The target is a UvrD-like helicase C-terminal domain-containing protein from Sphingomonadales.

Target sequence: MPEHLENEGVKPVFGADLASSAELIEWLGDRICEIEDFSGQLPSIAILVNESASMAPIAAGLSERLESRNIRAVACPDGQVMGQENDVRVFEVEHIKGLEFEAVFFVDVDKLEQREPDLFDKYIYVGATRAATYLGVTCSDPTVPASLSHVQHLFGERW

Starting minibinder sequence: SEEFSEEEIELLDEAAEIIEAGRKYFDGDIDEDDEEIIERIFSPEALYLILLYNQFRPIYLRQR

Folding the sequences together gives this model.
């Protein structure tokens, strides 16, 4: 039997004004550490990017940030699942397979809206439906994209 | 609360339908010319319902 209250859903979290790679990596690391602390172990985690060039810098930066916890992040180009079972995985949103992850972080969605306005809703649907427990979303700008303003009240700043 | 009102159950049922329709869309099982169902799947309302569903999924599934 599933445990009654331990499977309660978790509010999604939103990180605004993460304009630099360092700010983004620190935010992601903080949220990932919170998940490990809450769960007692690291669940499956996917980070979704909208630019292939972002994968390696994010994976390297997160691996440095999380080294003290023995957590590694790996780039998974073209949707290929790479690394060991406990690795944080970075995927291009357009190539993610139908796998579900316990935690999904969809980064820089304001840049996605600017670059692919016609596909934005489809990709947001993909990211939101892949998260079983934890959903995080980030923007480089201080404000949420207009397309997400109607759901902003559902998000918290941290879990 | 562990229990949802009748209205909350109806909203979560709608969210589950949208998630299933999206799965069929990505599987190629929905007519790409069916403009009405595609607009429903990718609408702002659908995003709201999906996020609500994800927040309460374990409790909802237990009650259904």
């Amino acid at each position: 039997m599933p445990e009654h209250l331990e499977n309660e859903g978790v509010k999604p979290v939103f990180g605004a004004d993460l304009a630099s790679s360092a700010e983004l990596i620190e935010w992601l690391g903080d949220r990932i550490c919170e998940i490990e602390d809450f769960s007692g172990q690291l669940p499956s985690i996917a980070i979704l990017v909208n630019e292939s060039a972002s994968m390696a810098p994010i994976a390297a930066g997160l691996s440095e940030r999380l080294e003290s916890r023995n957590i590694r992040a790996v780039a998974c180009p073209d949707g290929q699942v790479m690394g060991q079972e406990n690795d944080v995985r970075v995927f291009e949103v357009e190539h993610i397979k139908g796998l579900e992850f316990e935690a999904v972080f969809f980064v820089d969605v304001d840049k996605l809206e600017q670059r692919e306005p016609d596909l934005f809703d489809k990709y947001i649907y993909v990211g939101a439906t892949r998260a079983a427990t934890y959903l995080g979303v980030t923007c480089s700008d201080p404000t949420v994209p207009a397309s997400l303003s109607h759901v902003q009240h559902l998000f918290g700043e941290r879990w | 609360s562990e229990e949802f009102s009748e209205e909350e159950i109806e909203l979560l049922d709608e969210a589950a339908e949208i998630i299933e329709a999206g799965r069929k869309y990505f599987d190629g099982d929905i007519d790409e010319d069916d403009e009405e169902i595609i607009e429903r799947i990718f609408s702002p309302e659908a995003l709201y319902l999906i996020l609500l569903y994800n927040q309460f999924r374990p409790i909802y599934l237990r009650q259904r």

Every structure and binding effect described here is computed, and none is measured.

## Candidate 1: I18V, Y48R, L51K

In the starting binder, I18 hydrogen-bonds through the backbone to target Y125. Y48 and L51 both lie against target V151 and L154, and L51 also reaches F155. Can you tell whether I18V, Y48R and L51K together improve or worsen predicted binding?

They worsen it, so the starting design remains the current lead. No reliable pose emerges. Two positive charges on a hydrophobic patch are a plausible cause, though no mutation is tested alone.

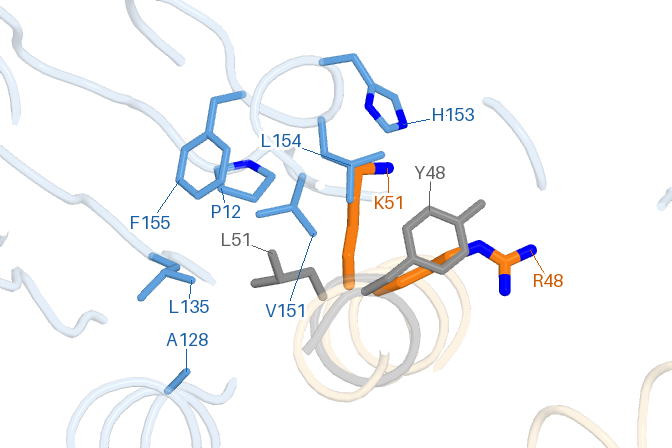
Y48R and L51K near target V151, L154 and F155, with old side chains gray, new ones orange and target residues blue. Throughout, dashed lines are the polar contacts of just the one model drawn; the description keeps to bonds found in a majority of the models.

## Candidate 2: R23K, L51F, R57Q

Binder R23 grazes target Y125, L51 sits on the hydrophobic patch, and R57 forms a salt bridge with target E100. With R23K, L51F and R57Q, is the predicted binder stronger or weaker than the current lead?

Neither; it is about equivalent, and the lead stands. K23 takes over the bridge to target E100, while Q57 hydrogen-bonds to the target backbone at A131 and A132. F51 gains target I124, A128 and L135 but leaves L154. These exchanges may simply cancel.

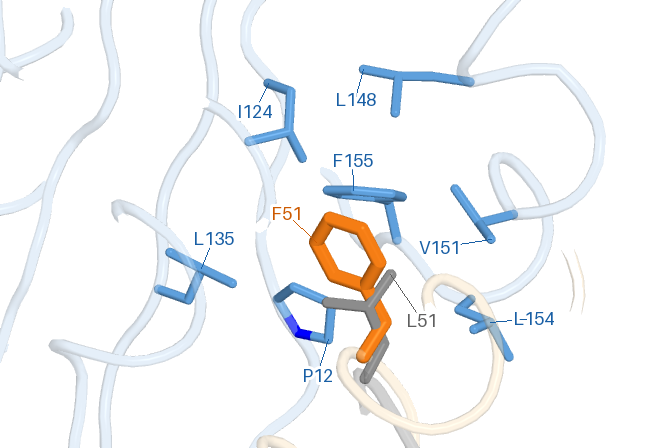
L51F among target I124, L135, V151 and F155.

## Candidate 3: I59T

Binder I59, in the third helix, has no lasting contact with the target. Would you class predicted binding after I59T as increased, decreased or unchanged?

Essentially unchanged, and the mutation is left behind. Threonine finds no steady partner either, which probably explains the indifference.

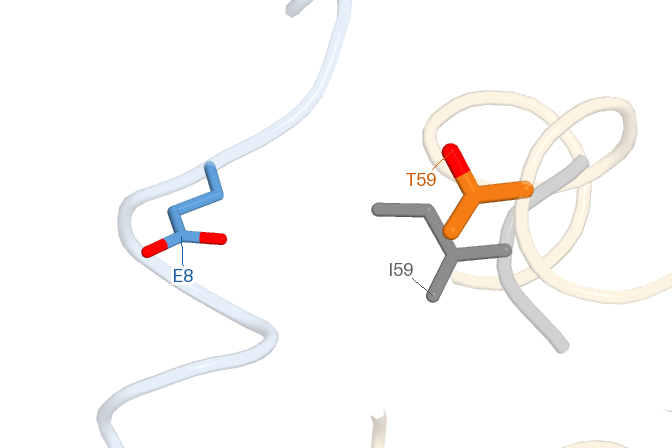
I59T, shown with target E8.

## Candidate 4: L47I

Binder L47, early in the third helix, rests against target I124 and V151. Does L47I strengthen or weaken the modelled complex?

It does neither, so leucine stays. I47 keeps target V151 and trades I124 for D121, while binder E8 gains a hydrogen bond to target H4. The site seems to tolerate either branching pattern.

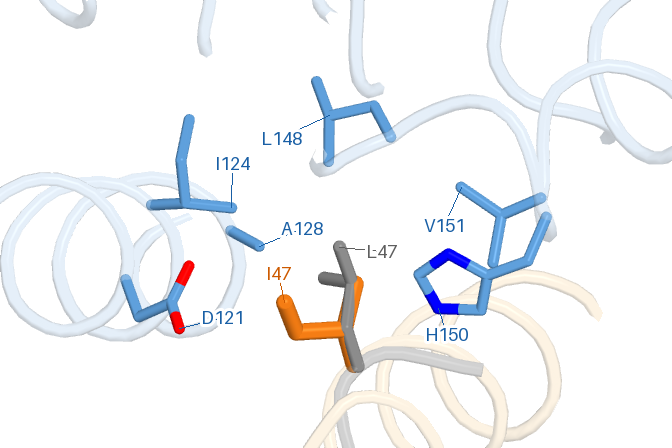
L47I near target D121, I124 and V151.

## Candidate 5: E2Y, F26L, Q55R

Binder E2 has no steady partner, F26 covers target K122, Y125 and V126, and Q55 lies against target V10 and K11. Do E2Y, F26L and Q55R improve or worsen predicted binding?

Neither; the set looks neutral and is dropped. Y2 meets target H4, and R55 lies along target G9 and K11. L26 loses target Y125 but adds a backbone hydrogen bond to K97. A neutral total may hide opposing effects.

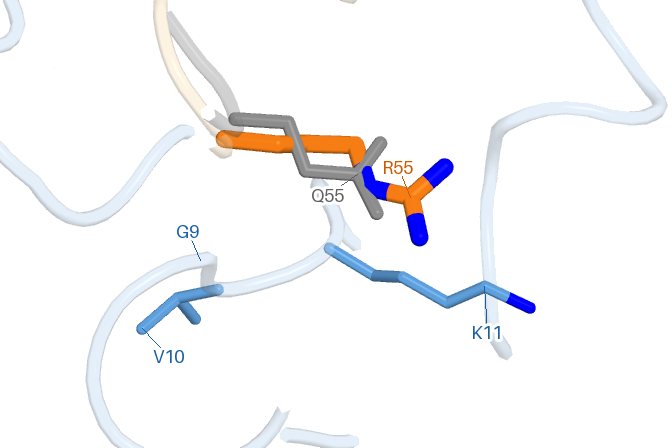
Q55R beside target G9, V10 and K11.

## Candidate 6: I18V, I59N, R62F

Binder I18 has its backbone hydrogen bond to target Y125, while I59 and R62 make no regular contact. Which better describes the I18V, I59N, R62F variant, a stronger predicted binder or a weaker one?

Neither; it comes out about level, and the lead is unchanged. Its pose is uncertain, however, so the tie is doubtful and there are no trustworthy contacts to explain it.

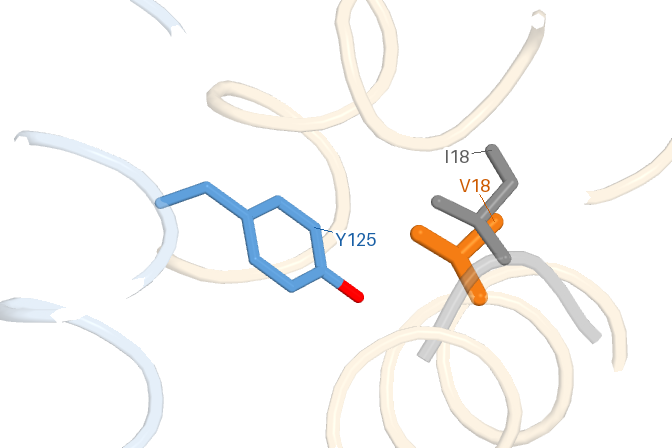
I18V, shown with target Y125.

## Candidate 7: F26W, L51W, N54Y

Binder F26 and L51 lie on the target's Y125 helix and V151 patch respectively, and N54 hydrogen-bonds to the backbone of target A128. After F26W, L51W and N54Y, is predicted binding increased, decreased or unchanged?

Decreased, and the candidate is discarded. It has no dependable pose. All three side chains grow, so crowding is a reasonable guess, but we cannot blame any one of them.

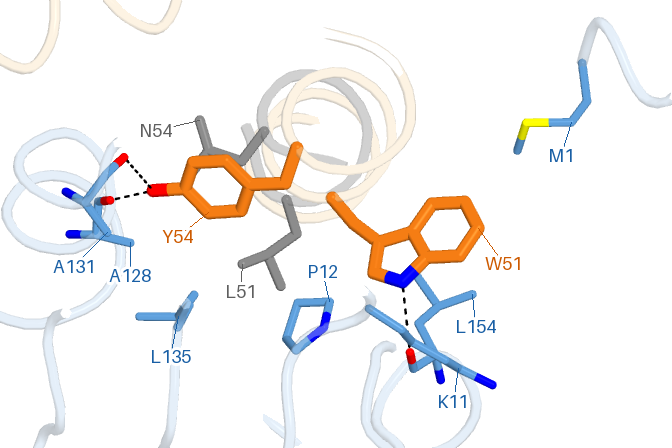
N54Y and L51W near target A128, A131, L135 and L154.

## Candidate 8: L12A, I37R, Q55E

Binder L12 and I37 have no stable target contacts, whereas Q55 touches target V10 and K11. Do L12A, I37R and Q55E strengthen or weaken the modelled complex?

They weaken it, and none is kept. The binder's placement is unclear. Glutamate cannot donate side-chain hydrogen bonds as glutamine does, and the other two mutations might disturb the binder's own fold, but both explanations are conjecture.

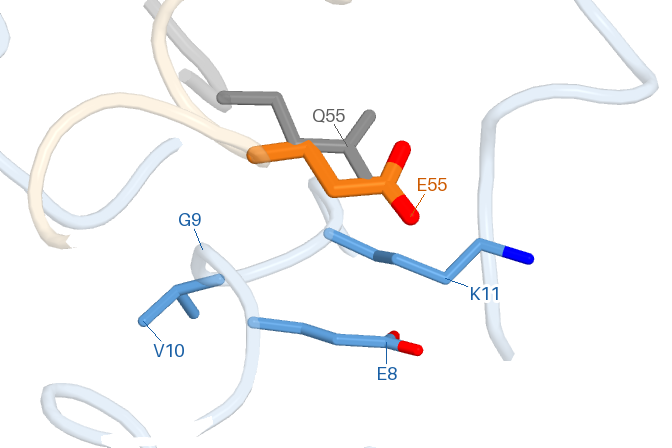
Q55E near target E8, V10 and K11.

## Candidate 9: E2R

Binder E2 sits in the N-terminal loop without a steady target partner. Can you tell whether E2R alone improves or worsens predicted binding?

It improves it, and this candidate becomes the current lead. R2 forms a salt bridge with target E8, and binder R57 now also touches target A132. The target's N-terminal stretch is rich in glutamate, so a positive charge probably suits it better than another negative one.

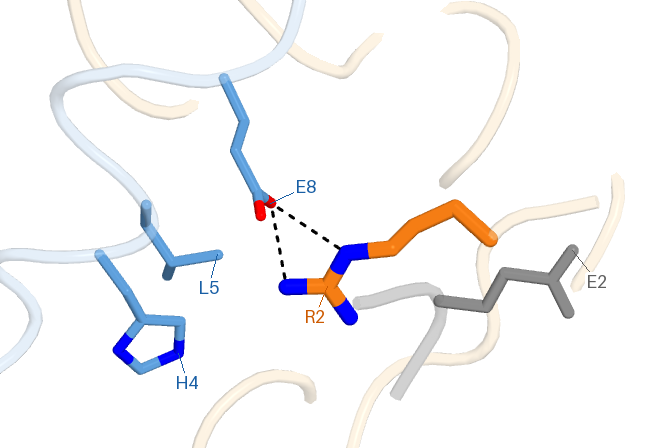
E2R near target H4, L5 and E8.

## Candidate 10: E8W, F42Y, Q55N

In the current lead, binder E8 touches target L5, and F42 lies against target D121, K122 and Y125. Binder Q55 now hydrogen-bonds to the target backbone at L5, E8 and V10. Do E8W, F42Y and Q55N make a stronger or a weaker predicted binder?

A much weaker one, so the lead holds. No credible pose is found. Asparagine may be too short for glutamine's bonds, though the added bulk at position 8 or hydroxyl at 42 could matter as much.

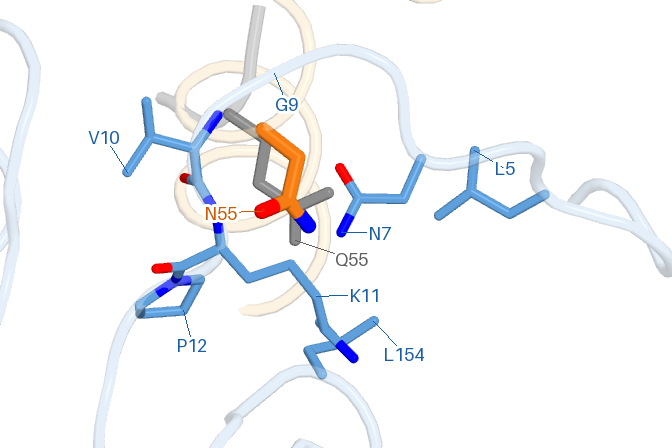
Q55N near target L5, V10, K11 and P12.

## Candidate 11: Q55R

Besides making those backbone bonds, binder Q55 nestles against target V10, K11 and P12. With Q55R on its own, is predicted binding increased, decreased or unchanged?

Decreased, so glutamine stays. R55 bonds instead to the target backbone at E6 and L154, while binder F56 loses target G9 and binder R57 loses target A132. Glutamine's length and amide seem to fit this loop better. Q55R was part of a tie in candidate 5, but with other mutations and an earlier lead.

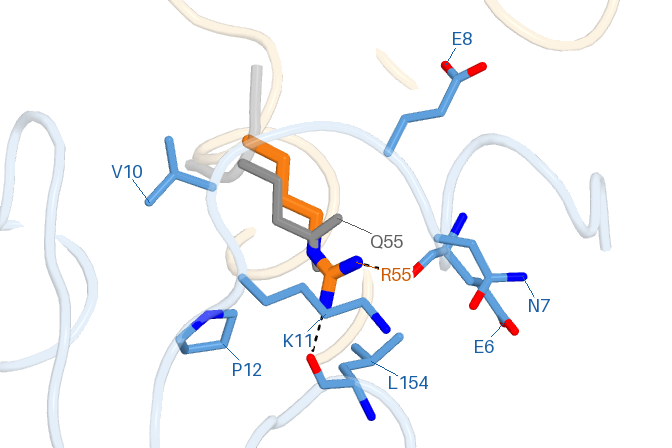
Q55R near target E6, K11 and L154.

## Candidate 12: I41R, F42S, L47D

Binder I41 and F42, in the second helix, both press on target Y125, and L47 touches target I124 and V151. Do I41R, F42S and L47D strengthen or weaken the modelled complex?

They weaken it greatly and are rejected. No pose can be trusted. Three hydrophobic side chains become polar or charged at once, and D47 may also be repelled by target D121.

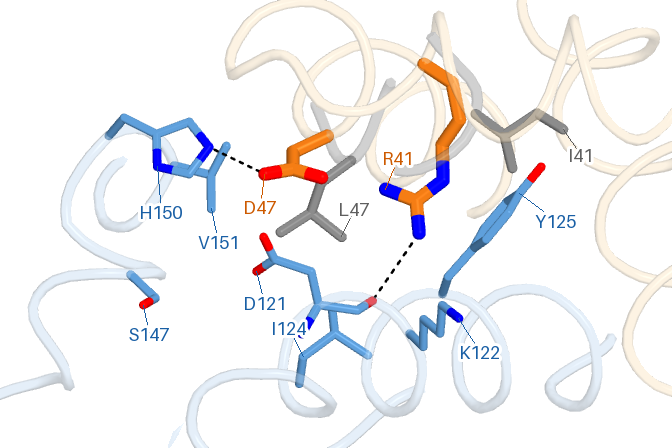
L47D and I41R near target D121, I124, Y125 and V151.

## Candidate 13: F42S

The ring of binder F42 spans target D121, K122 and Y125. Does F42S by itself improve or worsen predicted binding?

It worsens it, and phenylalanine is retained. S42 makes no lasting contact, and binder Y25 loses its hydrogen bond to target K122, although binder I19, F26 and D27 gain contacts. Serine is probably too small to cover this surface. The loss is milder than in candidate 12, suggesting that I41R or L47D added to the damage there.

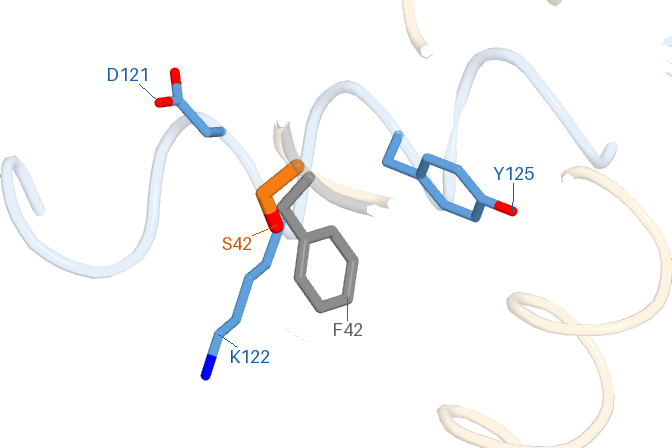
F42S beside target D121, K122 and Y125.

## Candidate 14: N54M

Binder N54 hydrogen-bonds to the backbone of target A128. Is the N54M variant predicted to be a stronger or a weaker binder than the current lead?

Neither; it binds about equally in the model and is not adopted. M54 rests on target A131, while binder I50 loses target T129 and a few contacts appear elsewhere. Nonpolar contact can apparently stand in for the hydrogen bond.

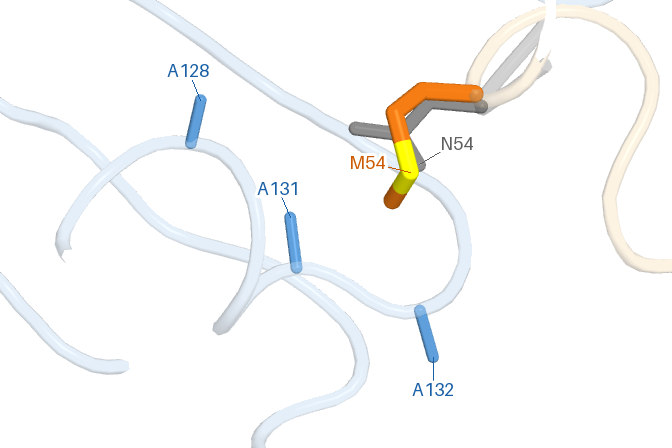
N54M near target A128, A131 and A132.

## Candidate 15: R23K, L47Q, F56L

Binder R23 only brushes target Y125, L47 lies on target I124 and V151, and F56 touches target L5, E8 and G9. How would you class predicted binding after R23K, L47Q and F56L: increased, decreased or unchanged?

Increased, and all three enter the current lead. K23 makes a backbone hydrogen bond to target Y125, Q47 hydrogen-bonds to target D121 and H150, and L56 keeps target L5 and E8. A neutral amide may suit the polar rim of the hydrophobic patch, though this candidate cannot apportion the credit.

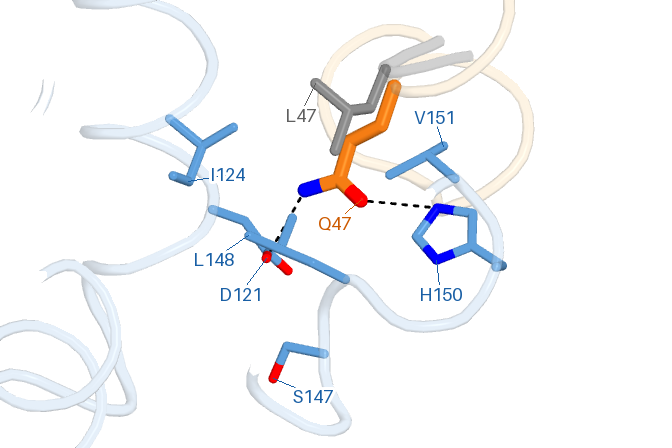
L47Q near target D121, I124, H150 and V151.

## Candidate 16: K23R

Binder K23, in the first helix, has that backbone hydrogen bond to target Y125. Does K23R, which restores the original residue, strengthen or weaken the modelled complex?

It does neither, and the lead keeps lysine. R23 makes the same bond. The two look interchangeable, so the previous gain more likely comes from L47Q, F56L or both.

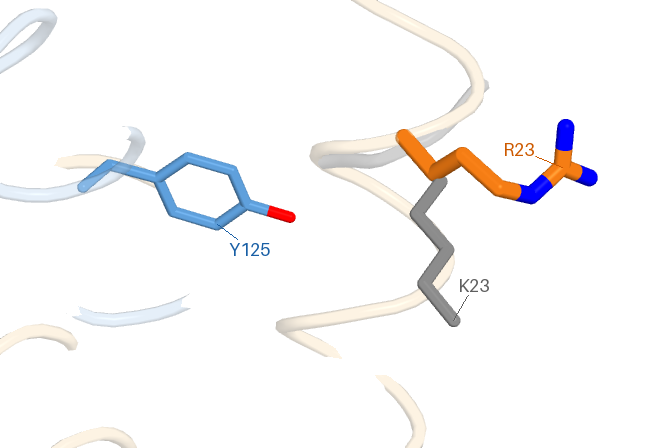
K23R beside target Y125.

## Candidate 17: K23R, I37E, N54V

Binder K23 bonds to target Y125, I37 has no regular partner, and N54 bonds to the backbone of target A128. Can you tell whether K23R, I37E and N54V improve or worsen predicted binding?

They improve it, giving a new current lead. R23 keeps the bond, E37 stays clear of the target, and V54 sits against target A131. Binder Y25 loses its hydrogen bond to target K122, and binder I41 leaves target Y125. Since K23R alone is neutral, I37E or N54V probably contributes, but the contacts do not clearly explain the gain.

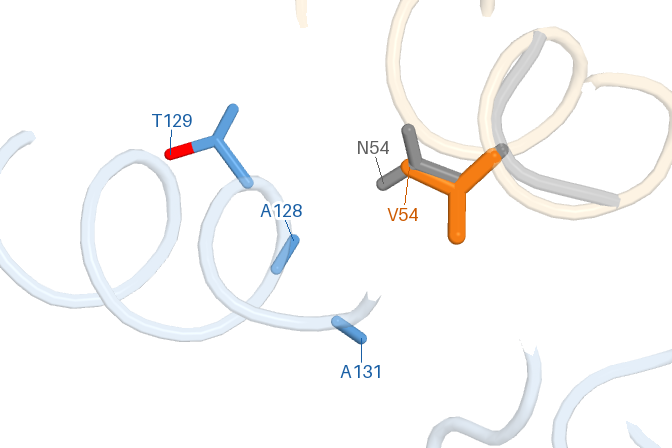
N54V near target A128, T129 and A131.

## Candidate 18: E8K, R23E, F26K

Binder E8 hydrogen-bonds to target H4 and touches L5. R23 bonds to target Y125, and F26 lies across target K97, K122, Y125 and V126. With E8K, R23E and F26K, is the predicted binder stronger or weaker?

Far weaker, and the lead is retained. E23 gains a salt bridge with target R130, but K26 gives up the ring's packing and brings a positive charge near that same arginine. K8 has no steady contact, and binder R2 loses its bridge to target E8. Lost packing and repulsion plausibly outweigh the new salt bridge.

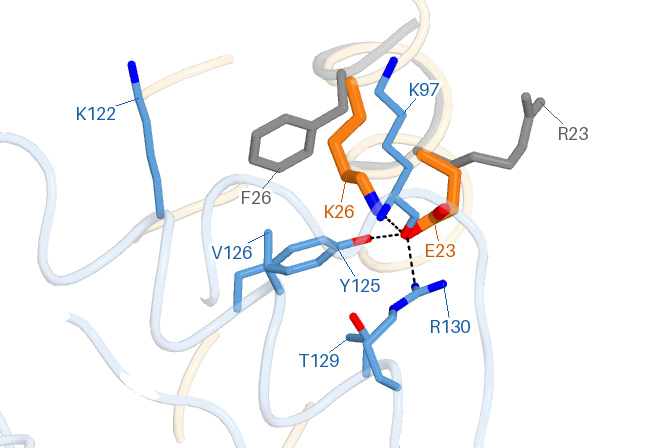
F26K and R23E near target Y125, V126 and R130.

## Candidate 19: F4L

Binder F4, in the N-terminal loop, leans on target L5. Does F4L leave predicted binding increased, decreased or unchanged?

Increased, and it becomes the current lead. L4 itself has no steady target contact. Binder R2 exchanges its salt bridge with target E8 for a hydrogen bond to the backbone of target N7. Binder Y48 gains target H153 and binder V54 gains target L135, while binder F26 leaves target K122. The smaller side chain may let the binder settle differently, but the contacts offer no direct explanation.

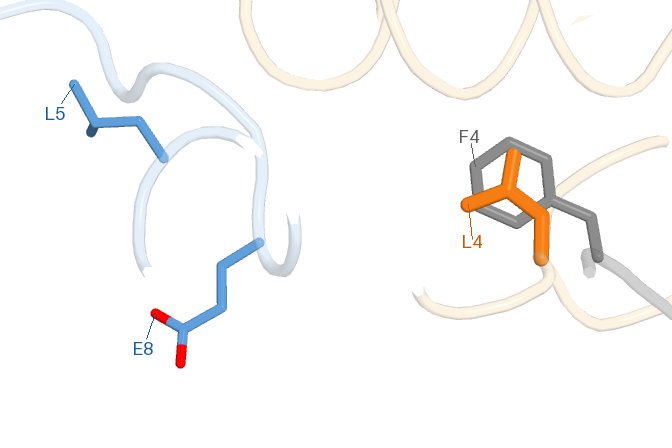
F4L, shown with target L5 and E8.

## What this target wants

The best design overall is candidate 19, which carries E2R, F4L, I37E, L47Q, N54V and F56L. It is predicted to bind far better than the starting design, and its interface is modelled with confidence.

Final sequence: SRELSEEEIELLDEAAEIIEAGRKYFDGDIDEDDEEEIERIFSPEAQYLILLYVQLRPIYLRQR

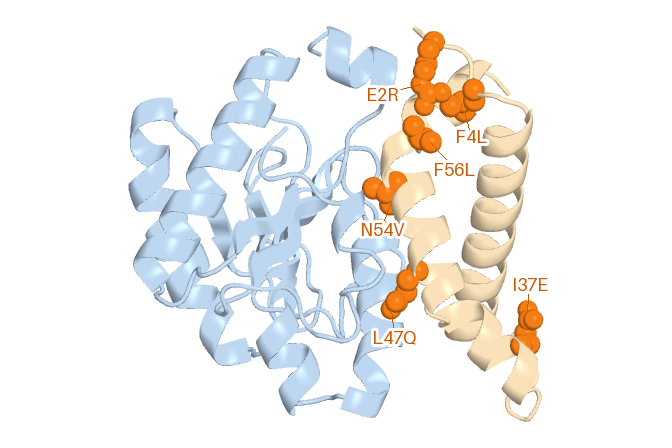
The whole final complex, with the target pale blue, the binder pale orange and side chains that differ from the start as orange spheres.

The predictions favor hydrophobic cover on two target surfaces. Around target Y125 lie binder I19, Y25, F26, F42 and I50, with the clearest evidence for a large side chain at 42. On target V151, L154 and F155 lies binder L51, joined by Y48, while V54 reaches target L135.

At the edges, the predictions favor well-placed polar groups. Binder position 2 prefers arginine to glutamate near the target's acidic N-terminus, and position 55 prefers glutamine to arginine along the target's V10 loop. Binder Q47 bonds to target D121 and H150, and R57 pairs with target E100, though neither is tested alone. Position 23 accepts lysine or arginine, and position 4 does better with leucine than phenylalanine.

The predictions argue against serine at binder position 42. On the weaker evidence of combined mutations, they also discourage charges at 41, 47, 48 and 51, lysine at 26 near target R130, and enlarging several interface side chains at once.